Interviewer: The target is chorismate mutase from Treponema: MNGKRLYCIRGAVCCENTKDSIQENVGLLCAKVFRENMISAESLVNIQFTVTPDLDALNPATALRHYDTGVDTSAVPLFCSQEPVVRNMLPKVVRLMVTAYLPEGTAVVPSYLNGAQVLRPDLGRGSSV

The starting binder is this nanobody: QLQLVESGGGLVQPGGSLRLSCEASGFIFTDYVMGWYRQAPGKQRELVAFIFSDGSAFYADSVKGRFTISRDNAKNTVYLQMNSLRPEDTAIYYCAAIKFVDDFAYIYWGKGTPVTVSS

This is the structural model for those sequences.
Amino acid sequence: MNGKRLYCIRGAVCCENTKDSIQENVGLLCAKVFRENMISAESLVNIQFTVTPDLDALNPATALRHYDTGVDTSAVPLFCSQEPVVRNMLPKVVRLMVTAYLPEGTAVVPSYLNGAQVLRPDLGRGSSV
Amino acid sequence: QLQLVESGGGLVQPGGSLRLSCEASGFIFTDYVMGWYRQAPGKQRELVAFIFSDGSAFYADSVKGRFTISRDNAKNTVYLQMNSLRPEDTAIYYCAAIKFVDDFAYIYWGKGTPVTVSS
């Protein structure tokens, strides 16, 4: 890969358990991750999602496929898993990891939306990665 | 033993105000993000607000501009000032203490304090 290497970019969003909430929040999360990391369709390798068990109204991969993020994801492999059920974990969360080729030296920018900011208190109101 | 004790709930008319309090014990208060969730009958528990130890806060869209979360780290207490209350705000309100461990957040709940907004 000419001057590019693989990077993993994390993100998360809290949702209500409805098709509309999952559709909009997952779409907004993906769009933000793609925009802030200058992702192109050609650079995407895969996107992996996890969901908490209380979000069963819509598969996040389906939500992404039906949302215009500004990046064509139709050929990108998507995978979705249930987050482990561990007592007291934060409920109603969709997490993602985007794997993409980006220029070497890129400072990747993770995104945490709609209450998921509590997952990264170290990524305060000016930090990244 | 982690304990969260809520108070300040009650019956209030639409447009009124209430202030909820949550006293915390059994943990280092400033190590936790503190928050409020609520649960209306027949619905899932939903986020209201969080506040970090430095005082920065996040709000659910449904309460922005009407509710204010605050914390007093010296008293191990978190507050929720609820203004311009609507019938839709009727719920049991739960204090939450959120611990961040290994890239995961864990929530510990109080017993809840009921809030009823009706004429």
């Amino acid at each position: 890969m000419n001057g590019k290497r693989l990077y993993c970019i994390r993100g998360a969003v809290c949702c209500e358990n409805t098709k509309d909430s999952i559709q909009e929040n997952v779409g907004l999360l993906c769009a933000k991750v793609f925009r802030e990391n200058m992702i192109s369709a050609e650079s995407l390798v895969n996107i992996q999602f996890t969901v908490t068990p209380d979000l069963d109204a819509l598969n996040p991969a389906t939500a992404l496929r039906h949302y215009d993020t500004g990046v064509d994801t139709s050929a990108v492999p998507l995978f979705c898993s249930q987050e482990p059920v561990v007592r007291n974990m934060l409920p109603k969360v969709v997490r993602l990891m985007v794997t993409a080729y980006l220029p070497e030296g890129t400072a990747v920018v993770p995104s945490y939306l709609n209450g998921a900011q509590v997952l990264r208190p170290d990524l305060g109101r000016g930090s990244s990665v | 033993q982690l304990q969260l004790v809520e108070s300040g709930g009650g019956l209030v008319q639409p447009g009124g105000s209430l202030r909820l309090s949550c006293e915390a014990s059994g943990f280092i208060f400033t190590d936790y993000v503190m928050g409020w969730y609520r649960q209306a009958p027949g619905k899932q528990r939903e986020l209201v607000a969080f506040i970090f130890s430095d005082g920065s806060a996040f709000y659910a869209d449904s309460v922005k501009g009407r509710f204010t979360i605050s914390r007093d780290n010296a008293k191990n207490t978190v507050y929720l000032q609820m203004n311009s209350l609507r019938p839709e705000d009727t719920a049991i309100y739960y204090c939450a203490a959120i611990k961040f461990v290994d890239d995961f957040a864990y929530i510990y709940w109080g017993k809840g304090t009921p809030v009823t907004v009706s004429s």

Designer: All structures and binding effects here are model predictions, so experiments might show something different.

Interviewer: Numbering sequentially along each chain, the first trial is Phe50Thr/Asp54Thr in the binder's CDR2. The start has no reliable pose, so its contacts are unknown. Does this pair reduce predicted binding?

Designer: Yes, it reduces it. The variant has no reliable pose either, so contacts cannot say why. The start remains the current lead.

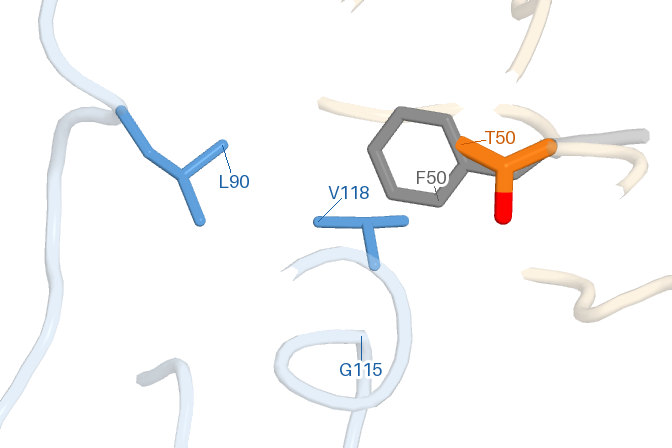
Phe50Thr, with the old side chain gray, the new one orange, and target Leu90, Gly115 and Val118 blue. These views use one predicted model apiece and draw its polar contacts as dashes; only those that persist from model to model count as bonds in the text.

Interviewer: Does Asp54Arg/Ile107Leu, a charge reversal in CDR2 with an isomer swap in CDR3, weaken or strengthen the modelled association?

Designer: It weakens it. The binder's placement stays uncertain, and neither replacement can be blamed alone.

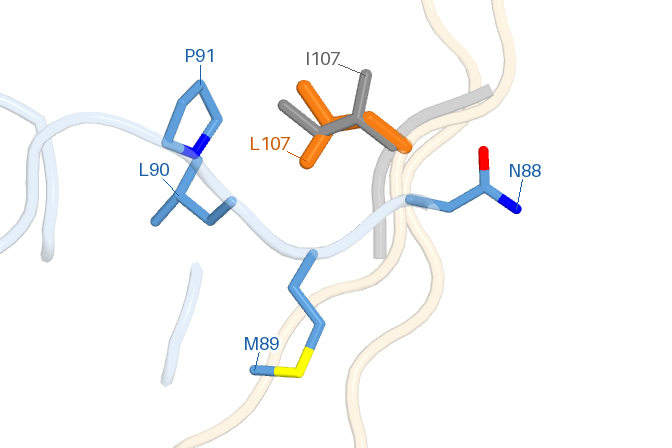
Ile107Leu with target Asn88, Met89, Leu90 and Pro91.

Interviewer: Ala105Ser/Tyr106Arg makes CDR3 more polar. For predicted binding, is it an upgrade or a downgrade?

Designer: A downgrade. Trading an aromatic ring for a positive charge may be unhelpful, but there is no dependable structure to check that against.

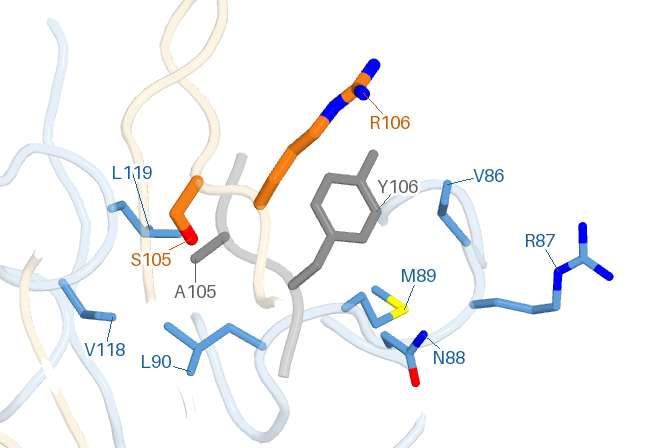
Ala105Ser/Tyr106Arg with target Val86 through Leu90, Val118 and Leu119.

Interviewer: Asp54Trp/Ile107His puts rings into both loops. Would you class it as enhancing, reducing or neutral for computed affinity?

Designer: Affinity-reducing, in the prediction. The binder still finds no settled position, leaving the cause open.

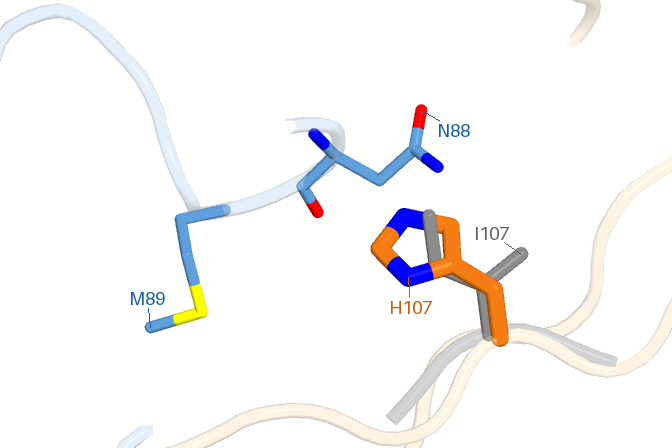
Ile107His with target Asn88 and Met89, the old binder overlaid on the new pose.

Interviewer: Phe50Val/Tyr106Arg removes an aromatic ring from each loop. What's it likely to do to binding?

Designer: It is expected to diminish it. No trustworthy contacts emerge, and the start is still the current lead.

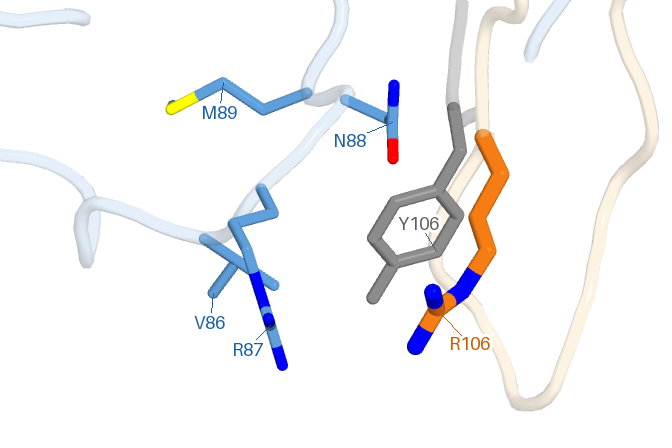
Tyr106Arg with target Val86, Arg87, Asn88 and Met89.

Interviewer: In CDR3, Phe100Tyr/Tyr106Leu adds a hydroxyl to one ring and swaps another for an aliphatic side chain. Does predicted binding survive intact?

Designer: Yes, and it improves greatly, making this the current lead. The binder now takes a well-defined pose, with Tyr100 against target Leu119, Arg120 and Pro121, and Leu106 against target Asn88. CDR3 thus reaches both a largely helical patch and a separate loop, which plausibly fixes its orientation. This trial cannot divide the credit between the replacements.

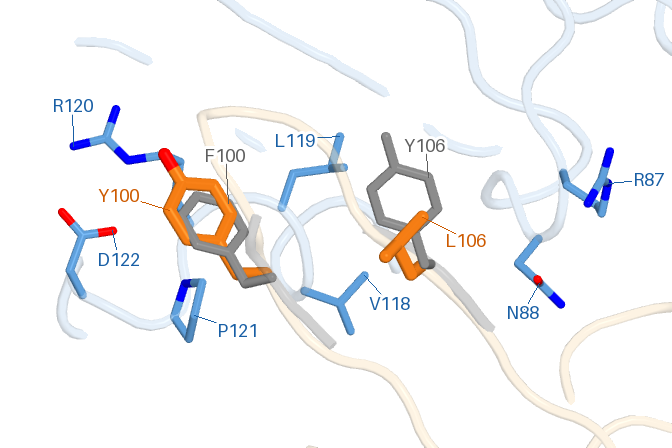
Phe100Tyr/Tyr106Leu with target Arg87, Asn88 and Val118 through Asp122.

Interviewer: Next is Phe58Tyr/Phe104Glu. In CDR2, Phe58 rests on target Asn114 and Gly115, while Phe104 in CDR3 grazes target Glu83, Arg95 and Leu119. Does the pair reduce predicted binding?

Designer: Yes, sharply, and the pose becomes uncertain. Glutamate at 104 may be repelled by target Glu83 or be costly to bury, though the replacement at 58 could also contribute.

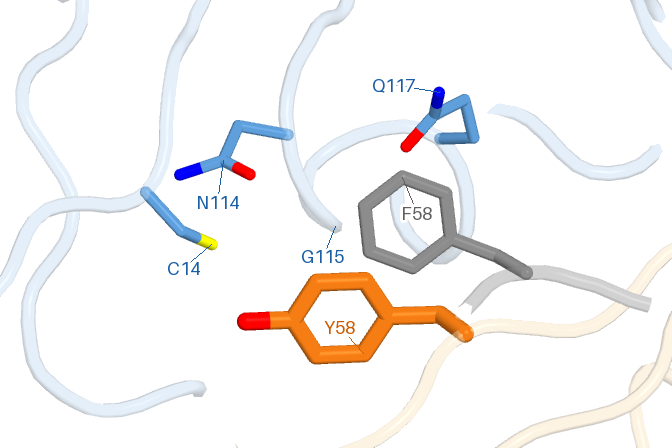
Phe58Tyr with target Cys14, Asn114, Gly115 and Gln117.

Interviewer: Take Val33Met/Ile107Thr. Val33 in CDR1 touches target Val118. Binder Ile107 lies against target Leu90 and Pro91, and its backbone hydrogen-bonds with target Asn88. Does the modelled association weaken or strengthen?

Designer: It weakens greatly, with no clear placement left. Methionine may be too long for its spot, and threonine puts a hydroxyl beside a nonpolar surface. Either could be responsible.

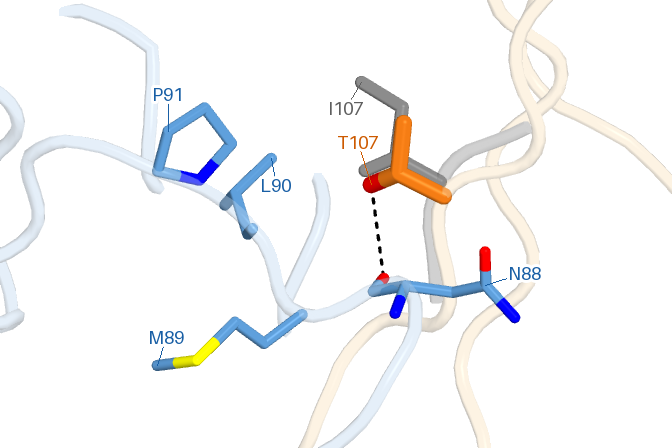
Ile107Thr with target Asn88, Met89, Leu90 and Pro91.

Interviewer: Phe52Leu/Ile107Val trims that same isoleucine, along with a CDR2 ring that meets target Gln117, Pro121 and Arg125. Is it a predicted upgrade or downgrade?

Designer: An upgrade, and it becomes the current lead. Leu52 keeps target Pro121 and Arg125, while Val107 keeps target Leu90 and the backbone pairing with Asn88.

The framework's contacts shift too. Binder Gln44 now touches target Glu16 and hydrogen-bonds to target Lys92, which loses its bond to binder Arg45's backbone. Binder Leu47 takes over from Phe50 against target Gly115, and binder Glu46 no longer sits near the like-charged target Glu16. The smaller side chains may let the whole binder seat more comfortably, though neither can be credited alone.

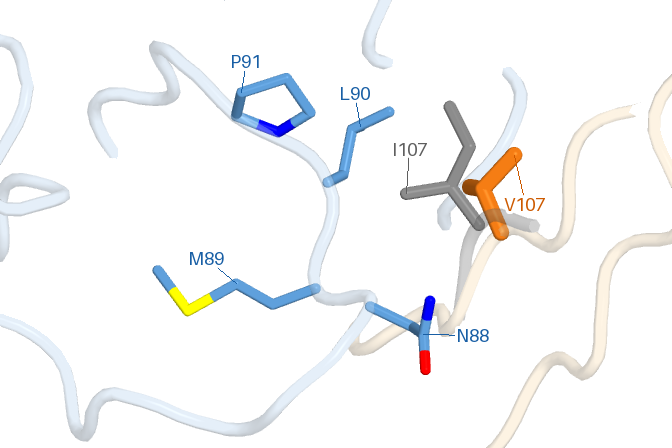
Ile107Val with target Asn88, Met89, Leu90 and Pro91.

Interviewer: Val107Ala shortens the residue that now touches target Leu90 and pairs with target Asn88. Is it predicted to be affinity-enhancing, affinity-reducing or neutral?

Designer: Strongly affinity-reducing in the model, which can no longer place the binder reliably. Alanine can make the same backbone bond, so the likely loss is valine's nonpolar bulk against target Leu90, which may hold that bond in register.

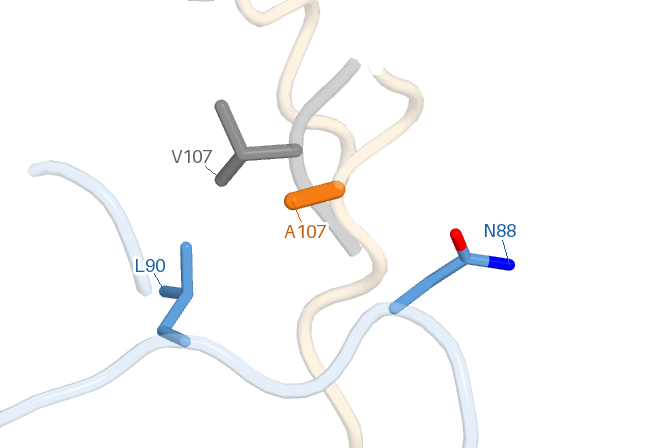
Val107Ala with target Asn88 and Leu90.

Interviewer: Consider Val33Tyr/Phe104Leu. In the current lead, Val33 contacts target Pro121, and Phe104 sits against target Val86 and Met89. What's this likely to do to binding?

Designer: It is expected to diminish it greatly, and no firm pose remains. Tyrosine may crowd the target's helical patch, or leucine may cover the nonpolar loop residues less well than a flat ring does.

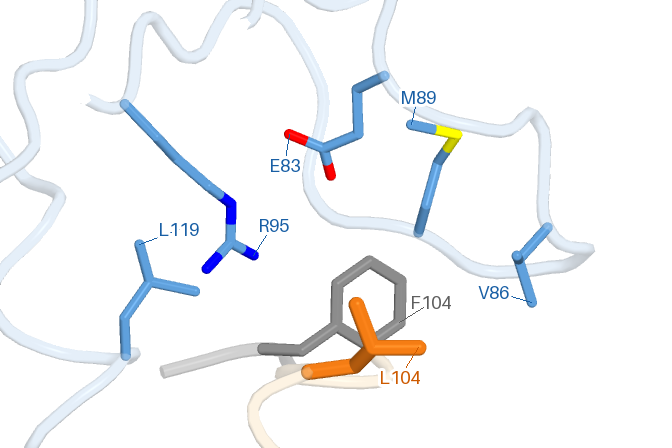
Phe104Leu with target Glu83, Val86, Met89, Arg95 and Leu119.

Interviewer: Phe50Val, on its own, replaces a CDR2 ring lying across target Gln117, Val118 and Pro121. Does predicted binding survive intact?

Designer: No, it weakens severely, and the pose is in doubt. Valine is probably too short to span that helical surface. This fits the earlier paired losses with threonine or valine here.

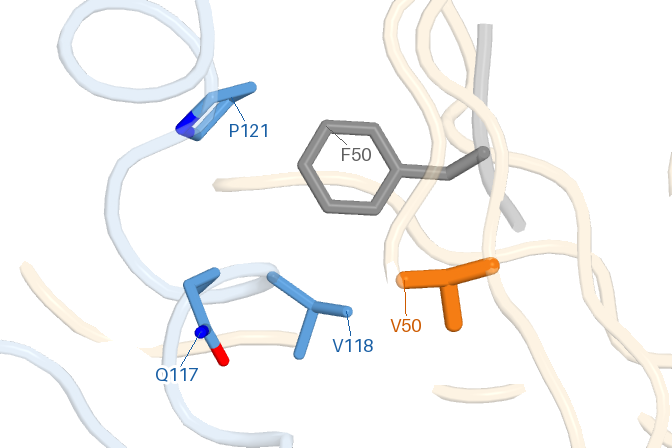
Phe50Val with target Gln117, Val118 and Pro121.

Interviewer: Val101Asp changes a CDR3 residue with no consistent target contact. Does it reduce predicted binding?

Designer: No, it increases it, and this is now the current lead. Asp101 has no lasting partner either, so contacts don't explain the gain. Aspartate might suit an exposed position better, favor the loop's shape, or complement the target's arginines from a distance.

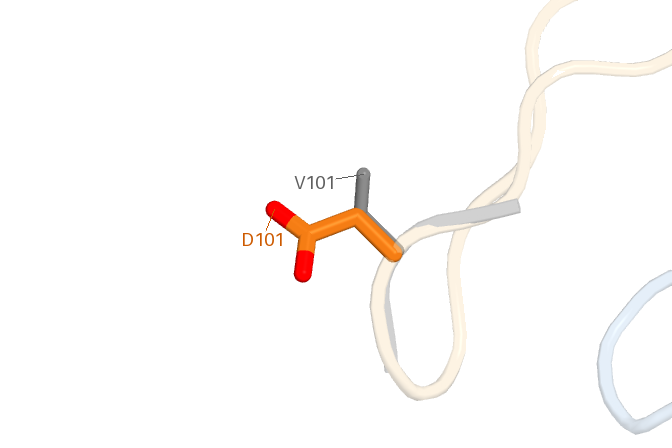
Val101Asp, with no target residue close enough to draw.

Interviewer: Asp54Ile replaces a CDR2 aspartate that leans on target Arg125 and forms a salt bridge with it. Does that weaken or strengthen the modelled association?

Designer: Neither, to any clear degree, so the current lead keeps Asp54. Isoleucine loses the salt bridge but still touches target Arg125. The bridge may be worth little in water, or nonpolar contact with the arginine's long side chain may compensate.

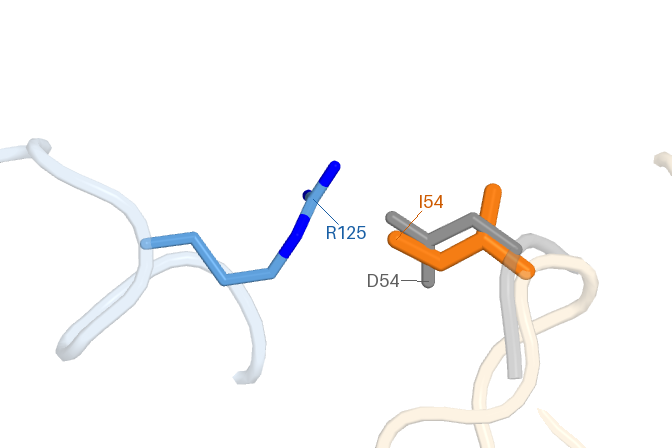
Asp54Ile with target Arg125.

Interviewer: Now Phe50Arg/Asp103Pro. Binder Phe50 covers target Gln117, Val118 and Pro121. Asp103 in CDR3 nestles against target Arg10 and Tyr112, hydrogen-bonds to that tyrosine, and holds target Arg95 through a salt bridge and a backbone hydrogen bond. Is this a predicted upgrade or downgrade?

Designer: A large downgrade, without a credible pose. Arginine brings charge onto a mostly nonpolar patch, while proline removes both a carboxylate and a backbone hydrogen-bond donor. Either might unseat the binder.

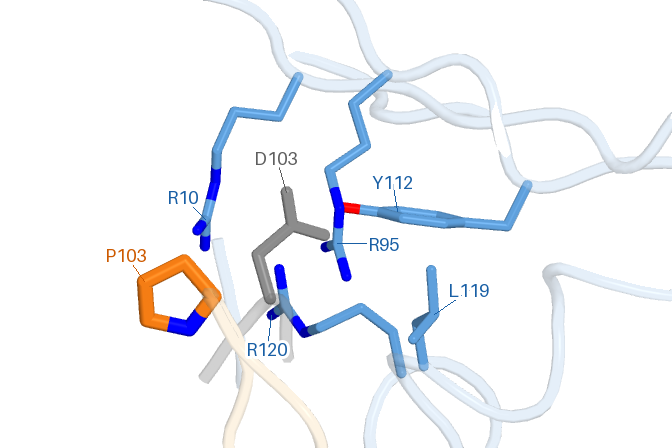
Asp103Pro with target Arg10, Arg95, Tyr112, Leu119 and Arg120.

Interviewer: Tyr100Phe removes only the hydroxyl from a CDR3 ring resting on target Pro121. How would you classify its computed effect on affinity?

Designer: As strongly reducing, although a pose is still predicted. Phe100 touches target Leu119 instead. Binder Gln44 loses its hydrogen bonds to target Cys15 and Lys92, and binder Ala105 loses its backbone pairing with target Leu90. This isolates the hydroxyl as important in the current lead. It shows no hydrogen bond to the target itself, so it may act by positioning the ring and its loop.

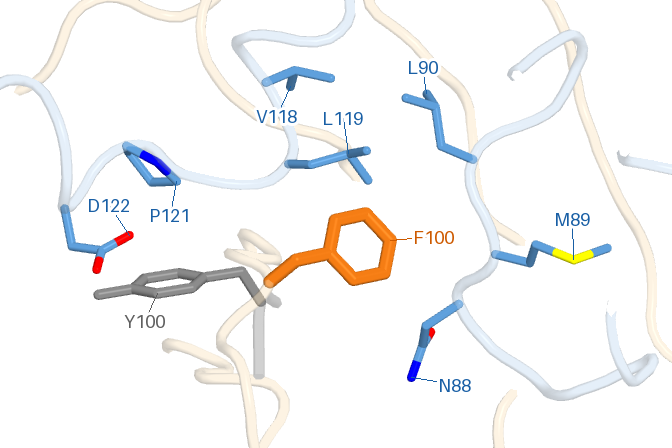
Tyr100Phe with target Asn88 through Leu90, Val118, Leu119, Pro121 and Asp122.

Interviewer: Asp103Arg reverses the charge that faces target Arg10, Arg95 and Tyr112. What's it likely to do to binding?

Designer: It is predicted to diminish it greatly, leaving the placement unresolved. A long, positive side chain cannot keep the salt bridge and is probably repelled by both target arginines.

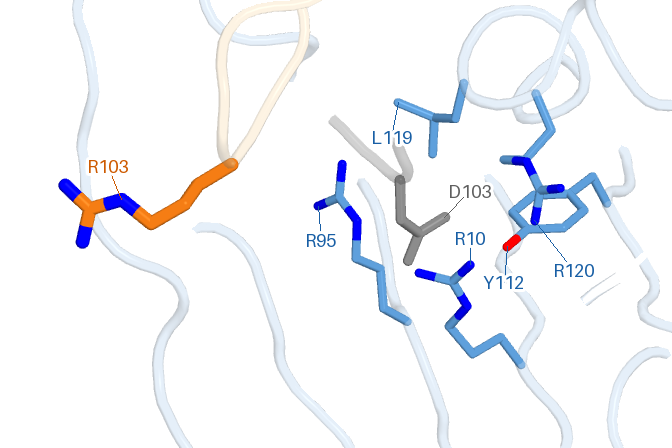
Asp103Arg overlaid on the earlier design's pose, with target Arg10, Arg95 and Tyr112.

Interviewer: Asp103Tyr/Ala105Gln changes that same aspartate and the CDR3 alanine whose backbone pairs with target Leu90. Does predicted binding survive intact?

Designer: No, it weakens greatly, and new contacts cannot be assigned. Tyrosine lacks the charge that seems to suit this site, and glutamine may crowd the backbone pairing, but their effects aren't separated.

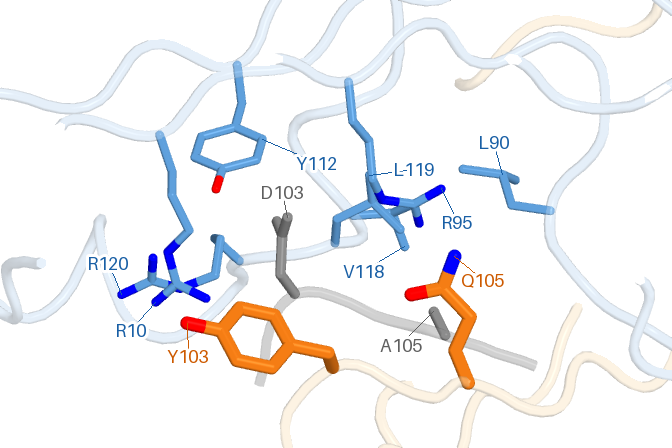
Asp103Tyr/Ala105Gln overlaid on the earlier design's pose, with target Arg10, Leu90, Arg95 and Tyr112.

Interviewer: Which design comes out best overall?

Designer: The one carrying Phe52Leu/Phe100Tyr/Val101Asp/Tyr106Leu/Ile107Val, which ranks far above the start and has a confidently predicted interface: QLQLVESGGGLVQPGGSLRLSCEASGFIFTDYVMGWYRQAPGKQRELVAFILSDGSAFYADSVKGRFTISRDNAKNTVYLQMNSLRPEDTAIYYCAAIKYDDDFALVYWGKGTPVTVSS

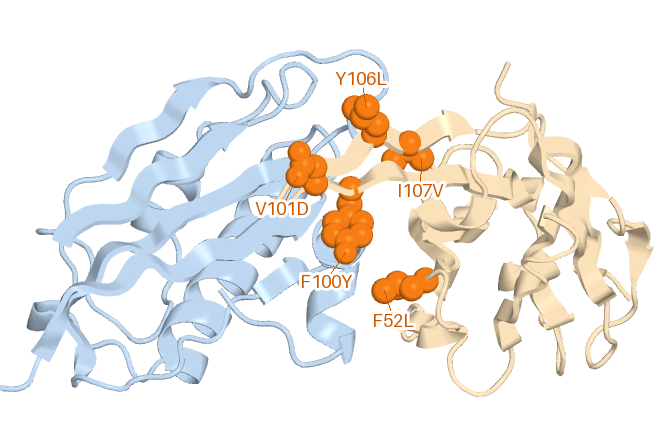
The whole final complex, with the target pale blue, the binder pale orange, and side chains that differ from the start as orange spheres.

Interviewer: What does this target want from a binder?

Designer: The predictions favor engaging three neighboring surfaces. On the target's helical patch around Val118 and Pro121, they favor a broad ring at binder position 50 and tyrosine over phenylalanine at 100, with compact binder Val33 and Leu52 alongside.

Along the target loop from Val86 to Leu90, they favor backbone pairing through binder positions 105 and 107, supported by a branched nonpolar side chain such as valine at 107. Binder Phe104 and Leu106 add packing there, though the evidence for them comes from paired replacements.

At target Arg10, Arg95 and Tyr112, they favor negative charge: binder Asp103, with Asp102 also bridging to target Arg10. Binder Asp101 helps without steady contact, whereas the salt bridge from binder position 54 appears replaceable.

They argue against shrinking binder Phe50, cutting Val107 back to alanine, removing Tyr100's hydroxyl, or putting positive charge at 103.